# Substitutions in a minibinder against a Bacillota redox protein

The target is a probable redox protein of the C_GCAxxG_C_C family from Bacillota, or possibly one domain of it.

Target sequence: MSKHLDIAKEERTNGPANCCQAVILAYADEIGLSREQAMKLGSNFGAGMKCGSVCGAITGGLMVTGMLGKDGNEFRKAMKDSHGGFIDCKDLLKASAEKGEDKKTHCDGLIFDAVKLIED

Starting minibinder, 65 residues: QLSFSSLSEAQRKALRKFEQMEKAFGQTFALLMKEDPGNERLMRLFEKAFENMYNAMMQEFEELQ

A model of the two together, with the target as the first chain:
């Protein structure tokens, strides 16, 4: 069981974190970031950089893998391959809505998948 | 063969994503460094985060040919 996944779940249930912030917060202790620093780092990347662009869970994962010294392209490809080849928040939400999935469930799924991929 | 006028619509969208990312990082860098301006460790962590995002978007661009 991933401690990082437990943190992400708590932050999405009990806190104000956006998708990017939640991924960063899951790994903040390991990276050596304060909660304040992690929240600020992800603040401009929610809702696809506030314009429906690259998904916040993907931007957050790229930041975390970079700060941990891991290969960001492996992370990007894995997220893309498991999510229909899309990386943009707008495209991912459209695909999810066509399946009848609510937005919160969709976004949390992406966050949790990102957190798992970073560890594994 | 990579002149700007020969880029596809998908390639131009990818370059716009890079521009959006640079803007978001610039705002984030200003926010973090204003509160902790002498923190070299934080600066290096930020650089690593940016490099990964930059490289990912360059790879997205290259895959769109």
């Amino acid at each position: 069981m991933s401690k990082h996944l437990d943190i992400a779940k708590e932050e999405r249930t009990n806190g104000p974190a956006n998708c990017c912030q939640a991924v960063i917060l899951a790994y903040a202790d390991e990276i050596g970031l304060s909660r304040e620093q992690a929240m600020k780092l992800g603040s401009n990347f929610g809702a696809g950089m506030k314009c429906g662009s690259v998904c916040g869970a993907i931007t957050g994962g790229l930041m975390v893998t970079g700060m941990l010294g891991k290969d960001g392209n492996e992370f990007r490809k894995a997220m893309k391959d498991s999510h229909g080849g899309f990386i943009d928040c707008k495209d991912l939400l459209k695909a999810s809505a066509e399946k009848g999935e609510d937005k919160k469930t969709h976004c949390d799924g992406l966050i949790f998948d990102a957190v798992k991929l970073i560890e594994d | 063969q990579l002149s700007f006028s020969s880029l596809s619509e998908a390639q131009r969208k990818a370059l716009r994503k890079f521009e959006q990312m640079e803007k978001a990082f610039g705002q984030t860098f200003a926010l973090l460094m204003k509160e902790d301006p002498g923190n070299e460790r934080l600066m290096r962590l930020f650089e690593k985060a940016f490099e990964n995002m930059y490289n990912a978007m360059m790879q997205e661009f290259e895959e769109l040919q």

Every structure and binding outcome here comes from computation rather than experiment.

The binder lays two helices over a hydrophobic patch that includes target L41, F45, M49, L62, M63 and M67. Around it, target K40, R76, K80 and D88 form salt bridges with the binder. Each trial modifies the working design, meaning the best so far, and is compared with it.

## Trial 1: A24L and T28A

In the binder's first helix, A24 rests on target F45, while T28 touches target L41 and hydrogen-bonds to N44. The A24L/T28A variant is predicted to be affinity-enhancing and becomes the working design.

L24 spans target N44, F45 and M49, and A28 keeps the L41 contact without the hydrogen bond. Broader hydrophobic coverage may outweigh the lost polar contact, though neither substitution is tested alone.

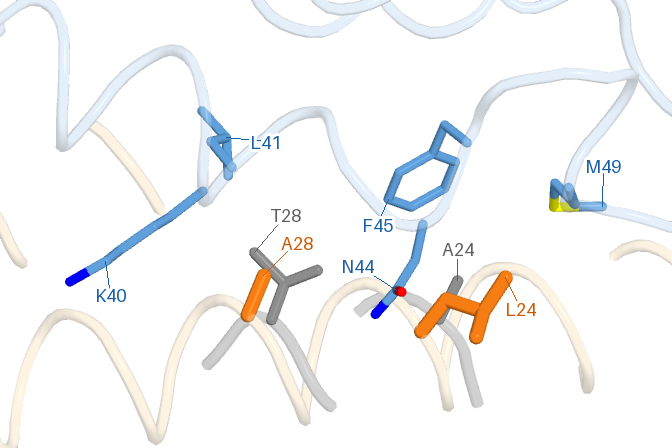
A24L and T28A near target L41, N44, F45 and M49, with old side chains in gray, new ones in orange and target residues in blue. Dashes in these pictures mark polar contacts in a single prediction; the description keeps to bonds found in a majority of the models.

## Trial 2: L31A and K48R

Binder L31 lies against target K40, and K48, in the second helix, against target G66. The computed binding outcome for L31A with K48R is a wash, so neither is kept.

A31 loses steady contact with the target, while R48 still meets G66. The leucine's contact with target K40 seems dispensable.

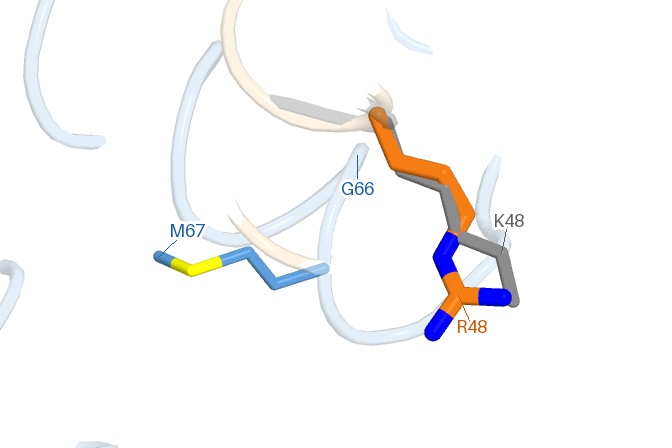
K48R beside target G66 and M67.

## Trial 3: D36S and L45M

D36, in the binder's loop, grazes target Q37, and L45, in the second helix, sits on target I31 and M67. Binding-wise, the D36S/L45M variant is modelled as unchanged, and the working design stands.

Both new residues keep those partners, although binder R41 loses a hydrogen bond to target G32. Methionine is plausibly an equivalent hydrophobic filler here.

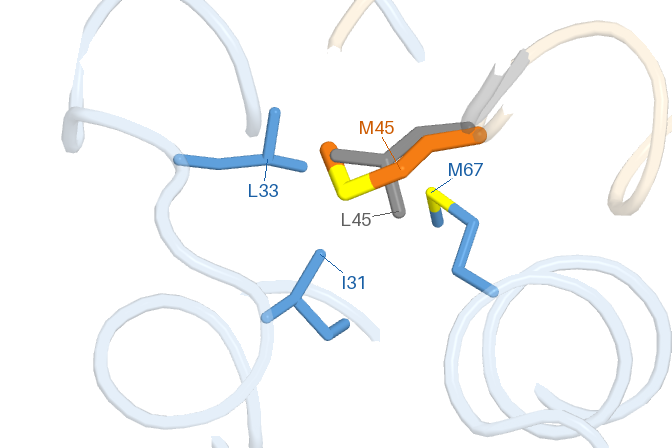
L45M among target I31, L33 and M67.

## Trial 4: K48I and E60I

Binder K48 touches target G66. Farther along the second helix, E60 forms salt bridges with target R76 and K80 and touches I87. The prediction for K48I with E60I is that binding is sharply down, and the pair is dropped.

I48 still meets target G66, but I60 retains only a contact with R76, and binder E63 also loses its bridge to K80. Removing an acid from this basic patch is the likelier cause.

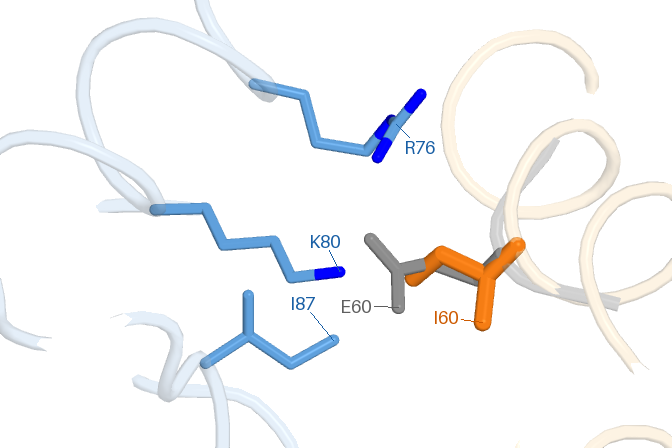
E60I with target R76, K80 and I87.

## Trial 5: A56L and M57I

In the second helix, binder A56 sits against target L62, and M57 against target V54. Put simply, A56L with M57I is expected to make the binder stick far less tightly. Neither is carried forward.

L56 reaches target V54, L62 and R76, but I57 has no steady contact and binder M53 comes off L62. Leucine may crowd a close approach, or the branched isoleucine may lack methionine's reach.

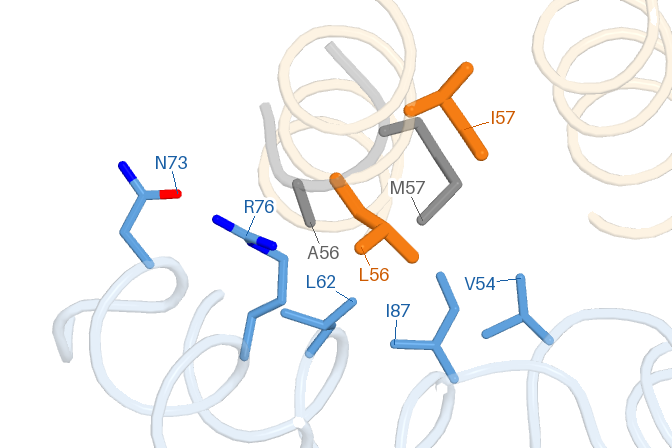
A56L and M57I near target V54, L62 and R76.

## Trial 6: K48R and N52S

Binder K48 and N52 both touch target G66. N52 also hydrogen-bonds to target T65 and the backbones of L62 and K70. Per the model, binding after K48R and N52S moves neither up nor down, so the working design stays.

S52 keeps the bonds to target L62 and T65, and R48 bonds to the backbones of G66 and M67. Serine may preserve enough of the polar network, or arginine may compensate.

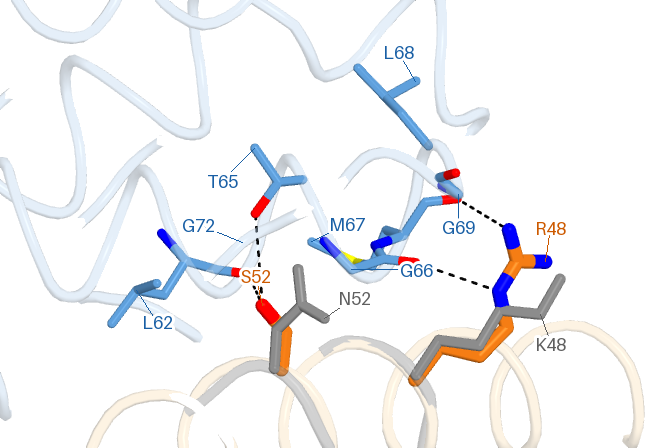
N52S and K48R near target L62, T65, G66 and M67.

## Trial 7: K17A and K48R

Binder K17, in the first helix, forms a salt bridge with target D88, while K48 lies on target G66. The K17A/K48R variant is computed to enhance affinity, and both substitutions are kept.

A17 gives up the bridge and skims target M49, S53 and V54. R48 bonds to the target M67 backbone, and binder M21 gains target T59. Removing the lysine may let the helix settle better. The earlier neutral pairs containing K48R point toward K17A without isolating it.

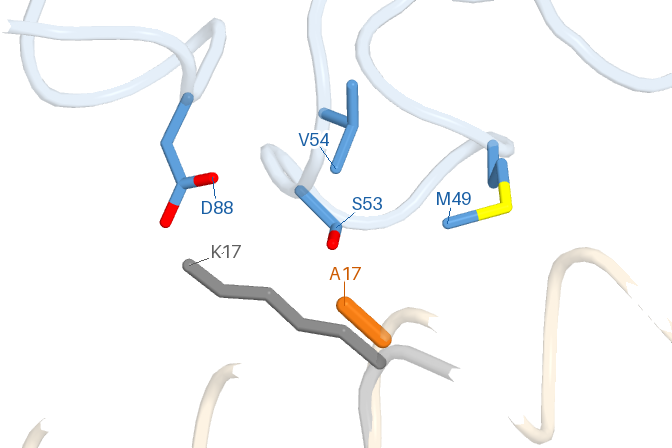
K17A with target M49, S53, V54 and D88.

## Trial 8: Q59H and E63D

Near the binder's C-terminus, Q59 touches target N73 and E63 pairs with target R76. Against the working design, the predicted binding outcome for Q59H with E63D is a wash, and neither is adopted.

H59 and D63 maintain the same interactions, suggesting that a shorter acid suffices at position 63.

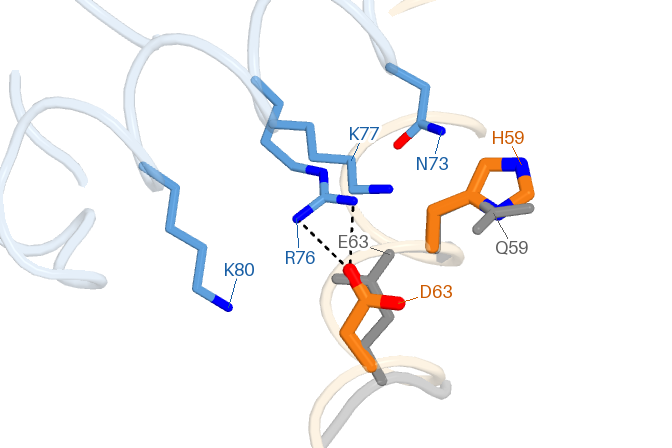
E63D and Q59H near target N73, R76, K77 and K80.

## Trial 9: R41S and E60D

Early in the second helix, binder R41 hydrogen-bonds to the target I31 backbone, while E60 bridges to target R76 and K80. In modelled binding, the R41S/E60D variant is unchanged, and it is set aside.

S41 makes no steady contact. D60 loses target I87 but keeps both salt bridges, so charge appears to matter more than length there.

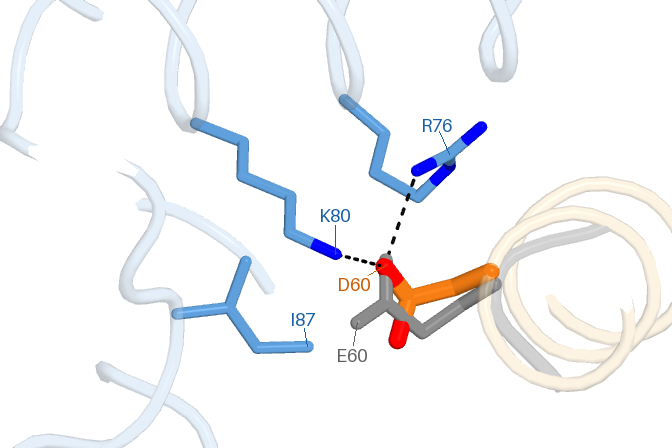
E60D with target R76, K80 and I87.

## Trial 10: A56K and E63L

Binder A56 touches target L62 and R76, and its backbone hydrogen-bonds to R76, which is also E63's salt-bridge partner. The computed call for A56K with E63L is that binding is down by a wide margin. Both are discarded.

The variant cannot be placed reliably on the target, so no contacts explain the result. Adding a positive charge and removing a negative one beside target R76 could well be unfavorable.

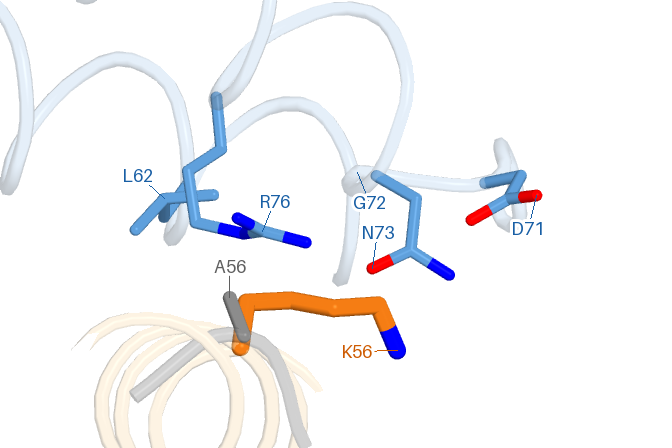
A56K with target L62, N73 and R76.

## Trial 11: A14M and M57F

Binder A14, in the first helix, has no steady target contact, and M57 now only brushes target V54 and I87. Put simply, A14M with M57F is predicted to make the binder stick more tightly. This becomes the working design.

F57 nestles against target M49, V54 and T59, while M14 lightly meets V54 and I87. The aromatic ring probably fills hydrophobic space that methionine left open, although M14 may contribute too.

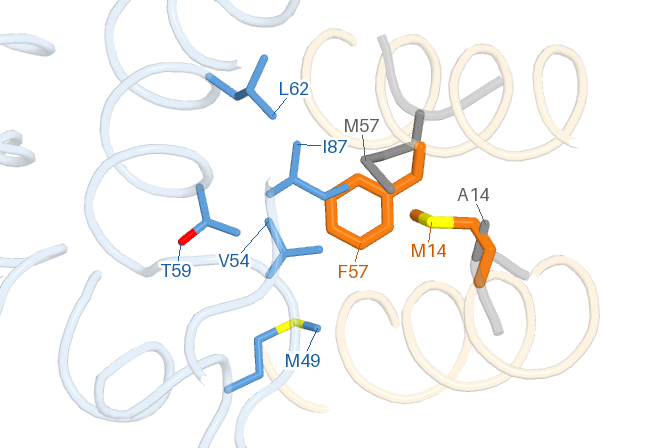
M57F and A14M among target M49, V54, T59 and I87.

## Trial 12: D36N and E62R

Binder D36 just reaches target Q37, and E62, in the second helix, has no steady partner on the target. Modelled binding after D36N and E62R moves neither way, and the working design is retained.

N36 hydrogen-bonds to target Q37, and R62 stays off the interface. A bond at the rim may gain little over one to water.

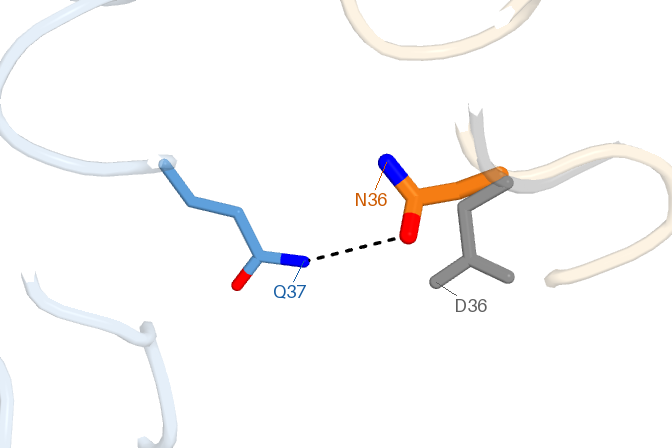
D36N beside target Q37.

## Trial 13: E9P and E62R

Neither binder E9, early in the first helix, nor E62 steadily touches the target. The E9P/E62R variant is predicted to be affinity-preserving and is not kept.

The replacements likewise make no steady contact. Proline often disrupts helices, but may be tolerated this close to the start of one.

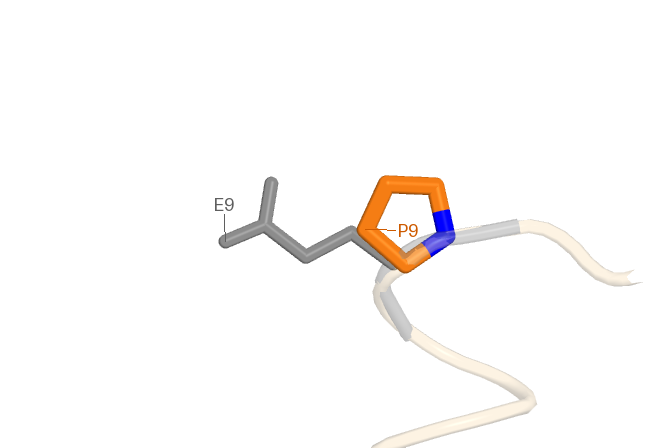
E9P, with no target residue near enough to draw.

## Trial 14: D36N and E47D

Binder D36 grazes target Q37, while E47, in the second helix, lacks a steady target contact. For D36N with E47D, the expected binding outcome is neither gain nor loss, leaving the working design in place.

D47 remains off the interface. N36 again bonds to target Q37, supporting the idea that this bond adds little.

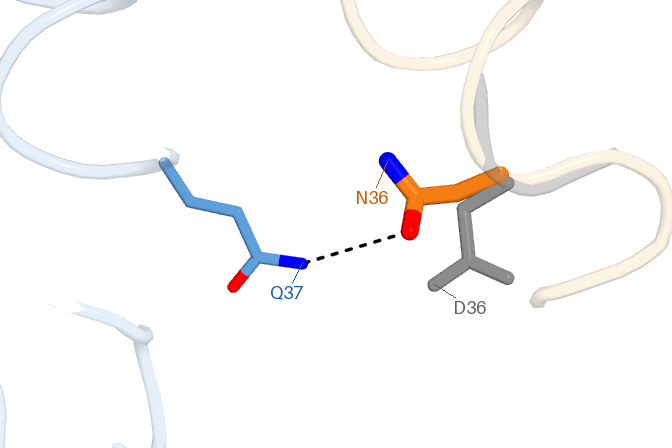
D36N and target Q37.

## Trial 15: L24Y and Q27Y

In the first helix, binder L24 covers target N44, F45 and M49, and Q27 skims N44. Binding-wise, the L24Y/Q27Y variant is computed to be unchanged, so it is not adopted.

Y24 keeps leucine's partners and adds target K50, while Y27 remains marginal. Position 24 seems to have room for a ring without needing one.

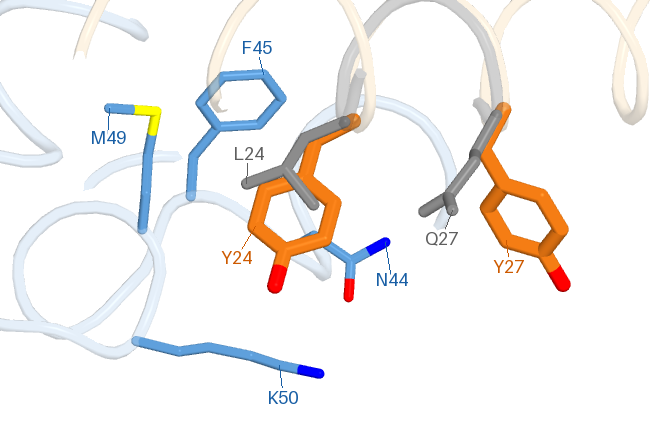
L24Y and Q27Y near target N44, F45, M49 and K50.

## Trial 16: L24I and E35S

Binder L24 lies on target N44, F45 and M49, and E35, ending the first helix, forms a salt bridge with target K40. The call for L24I with E35S is that predicted binding is flat. Neither is kept.

I24 covers the same residues, while S35 loses the bridge. That ion pair may be too exposed to contribute much.

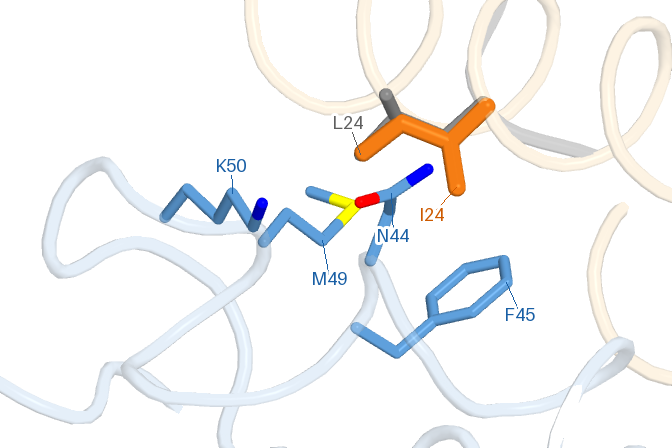
L24I near target N44, F45, M49 and K50.

## Trial 17: A28Y and E60D

Binder A28 rests on target L41, and E60 engages target R76, K80 and I87. In plain terms, A28Y with E60D is expected to loosen the binder's hold greatly, and the pair is dropped.

D60 keeps both salt bridges. Y28 meets target K40 and L41, but binder L31 and L32 lose K40, and L32 also loses Q37. Since E60D is tolerated in trial 9, the likelier explanation is that tyrosine props the first helix away.

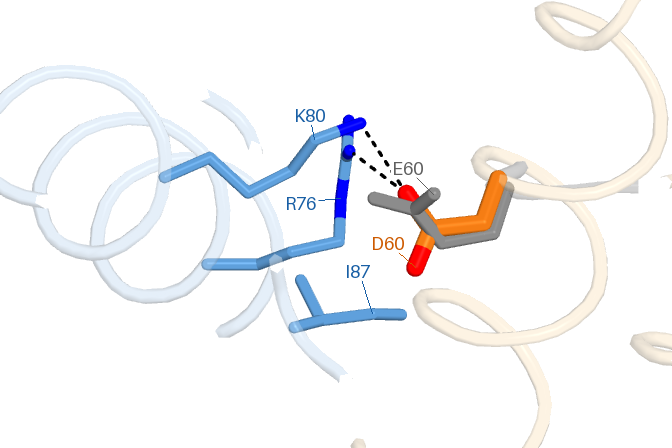
E60D beside target R76, K80 and I87.

## Trial 18: A49L and A56Y

In the second helix, binder A49 sits on target M63 and M67, and A56 on target L62. Per the model, binding after A49L and A56Y moves steeply downward, so both alanines stay.

L49 adds target L41, and Y56 adds G72 and N73. Meanwhile, binder L32, E35 and R41 each lose an interaction. Extra bulk at either position may disturb how the helices seat, despite the new local contacts.

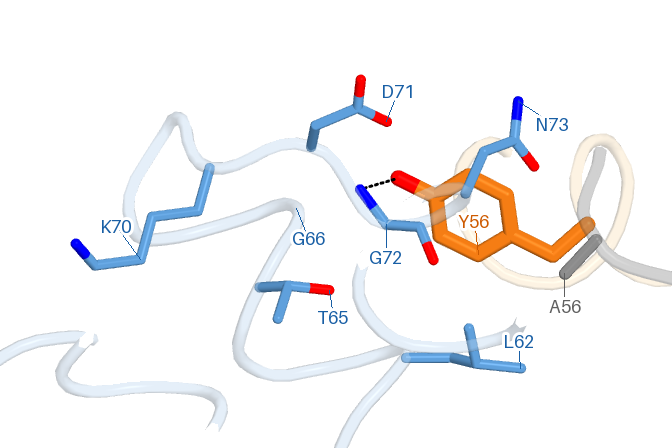
A56Y near target L62, G72 and N73.

## The final design

The best design overall comes from trial 11 and carries A14M, K17A, A24L, T28A, K48R and M57F. It is predicted to bind far better than the start, with a confidently modelled interface.

Final sequence: QLSFSSLSEAQRKMLRAFEQMEKLFGQAFALLMKEDPGNERLMRLFERAFENMYNAFMQEFEELQ

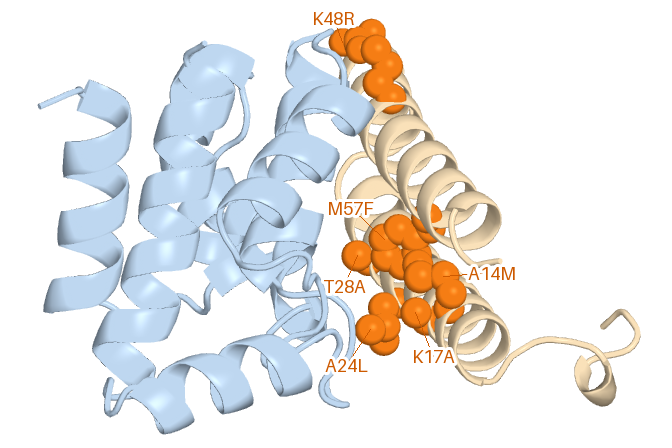
The final complex, with the target in pale blue, the binder in pale orange and side chains that differ from the start as orange spheres.

## What this target wants from a binder

The predictions favor substantial hydrophobic side chains at binder positions 24 and 57: leucine, isoleucine or tyrosine over target F45 and M49, and phenylalanine against target M49, V54 and T59. Binder M21, F25, L32, F46 and M53 add to this core but are never varied, while position 45 accepts leucine or methionine.

Around the core, they favor acids at binder positions 60 and 63, facing target R76 and K80, and a hydrogen-bonding residue at 52 beside target T65. Alanine at 17 with arginine at 48 is preferred to the original lysines. Polar contacts from binder positions 35, 36 and 41 appear optional.

The predictions also favor keeping binder positions 28, 49 and 56 small. Every variant that puts a bulky residue there, or replaces the acid at 60 or 63 with a hydrophobic one, shows a large loss in computed binding. Those substitutions all come in pairs, so individual blame is an inference, but both kinds of change are best avoided.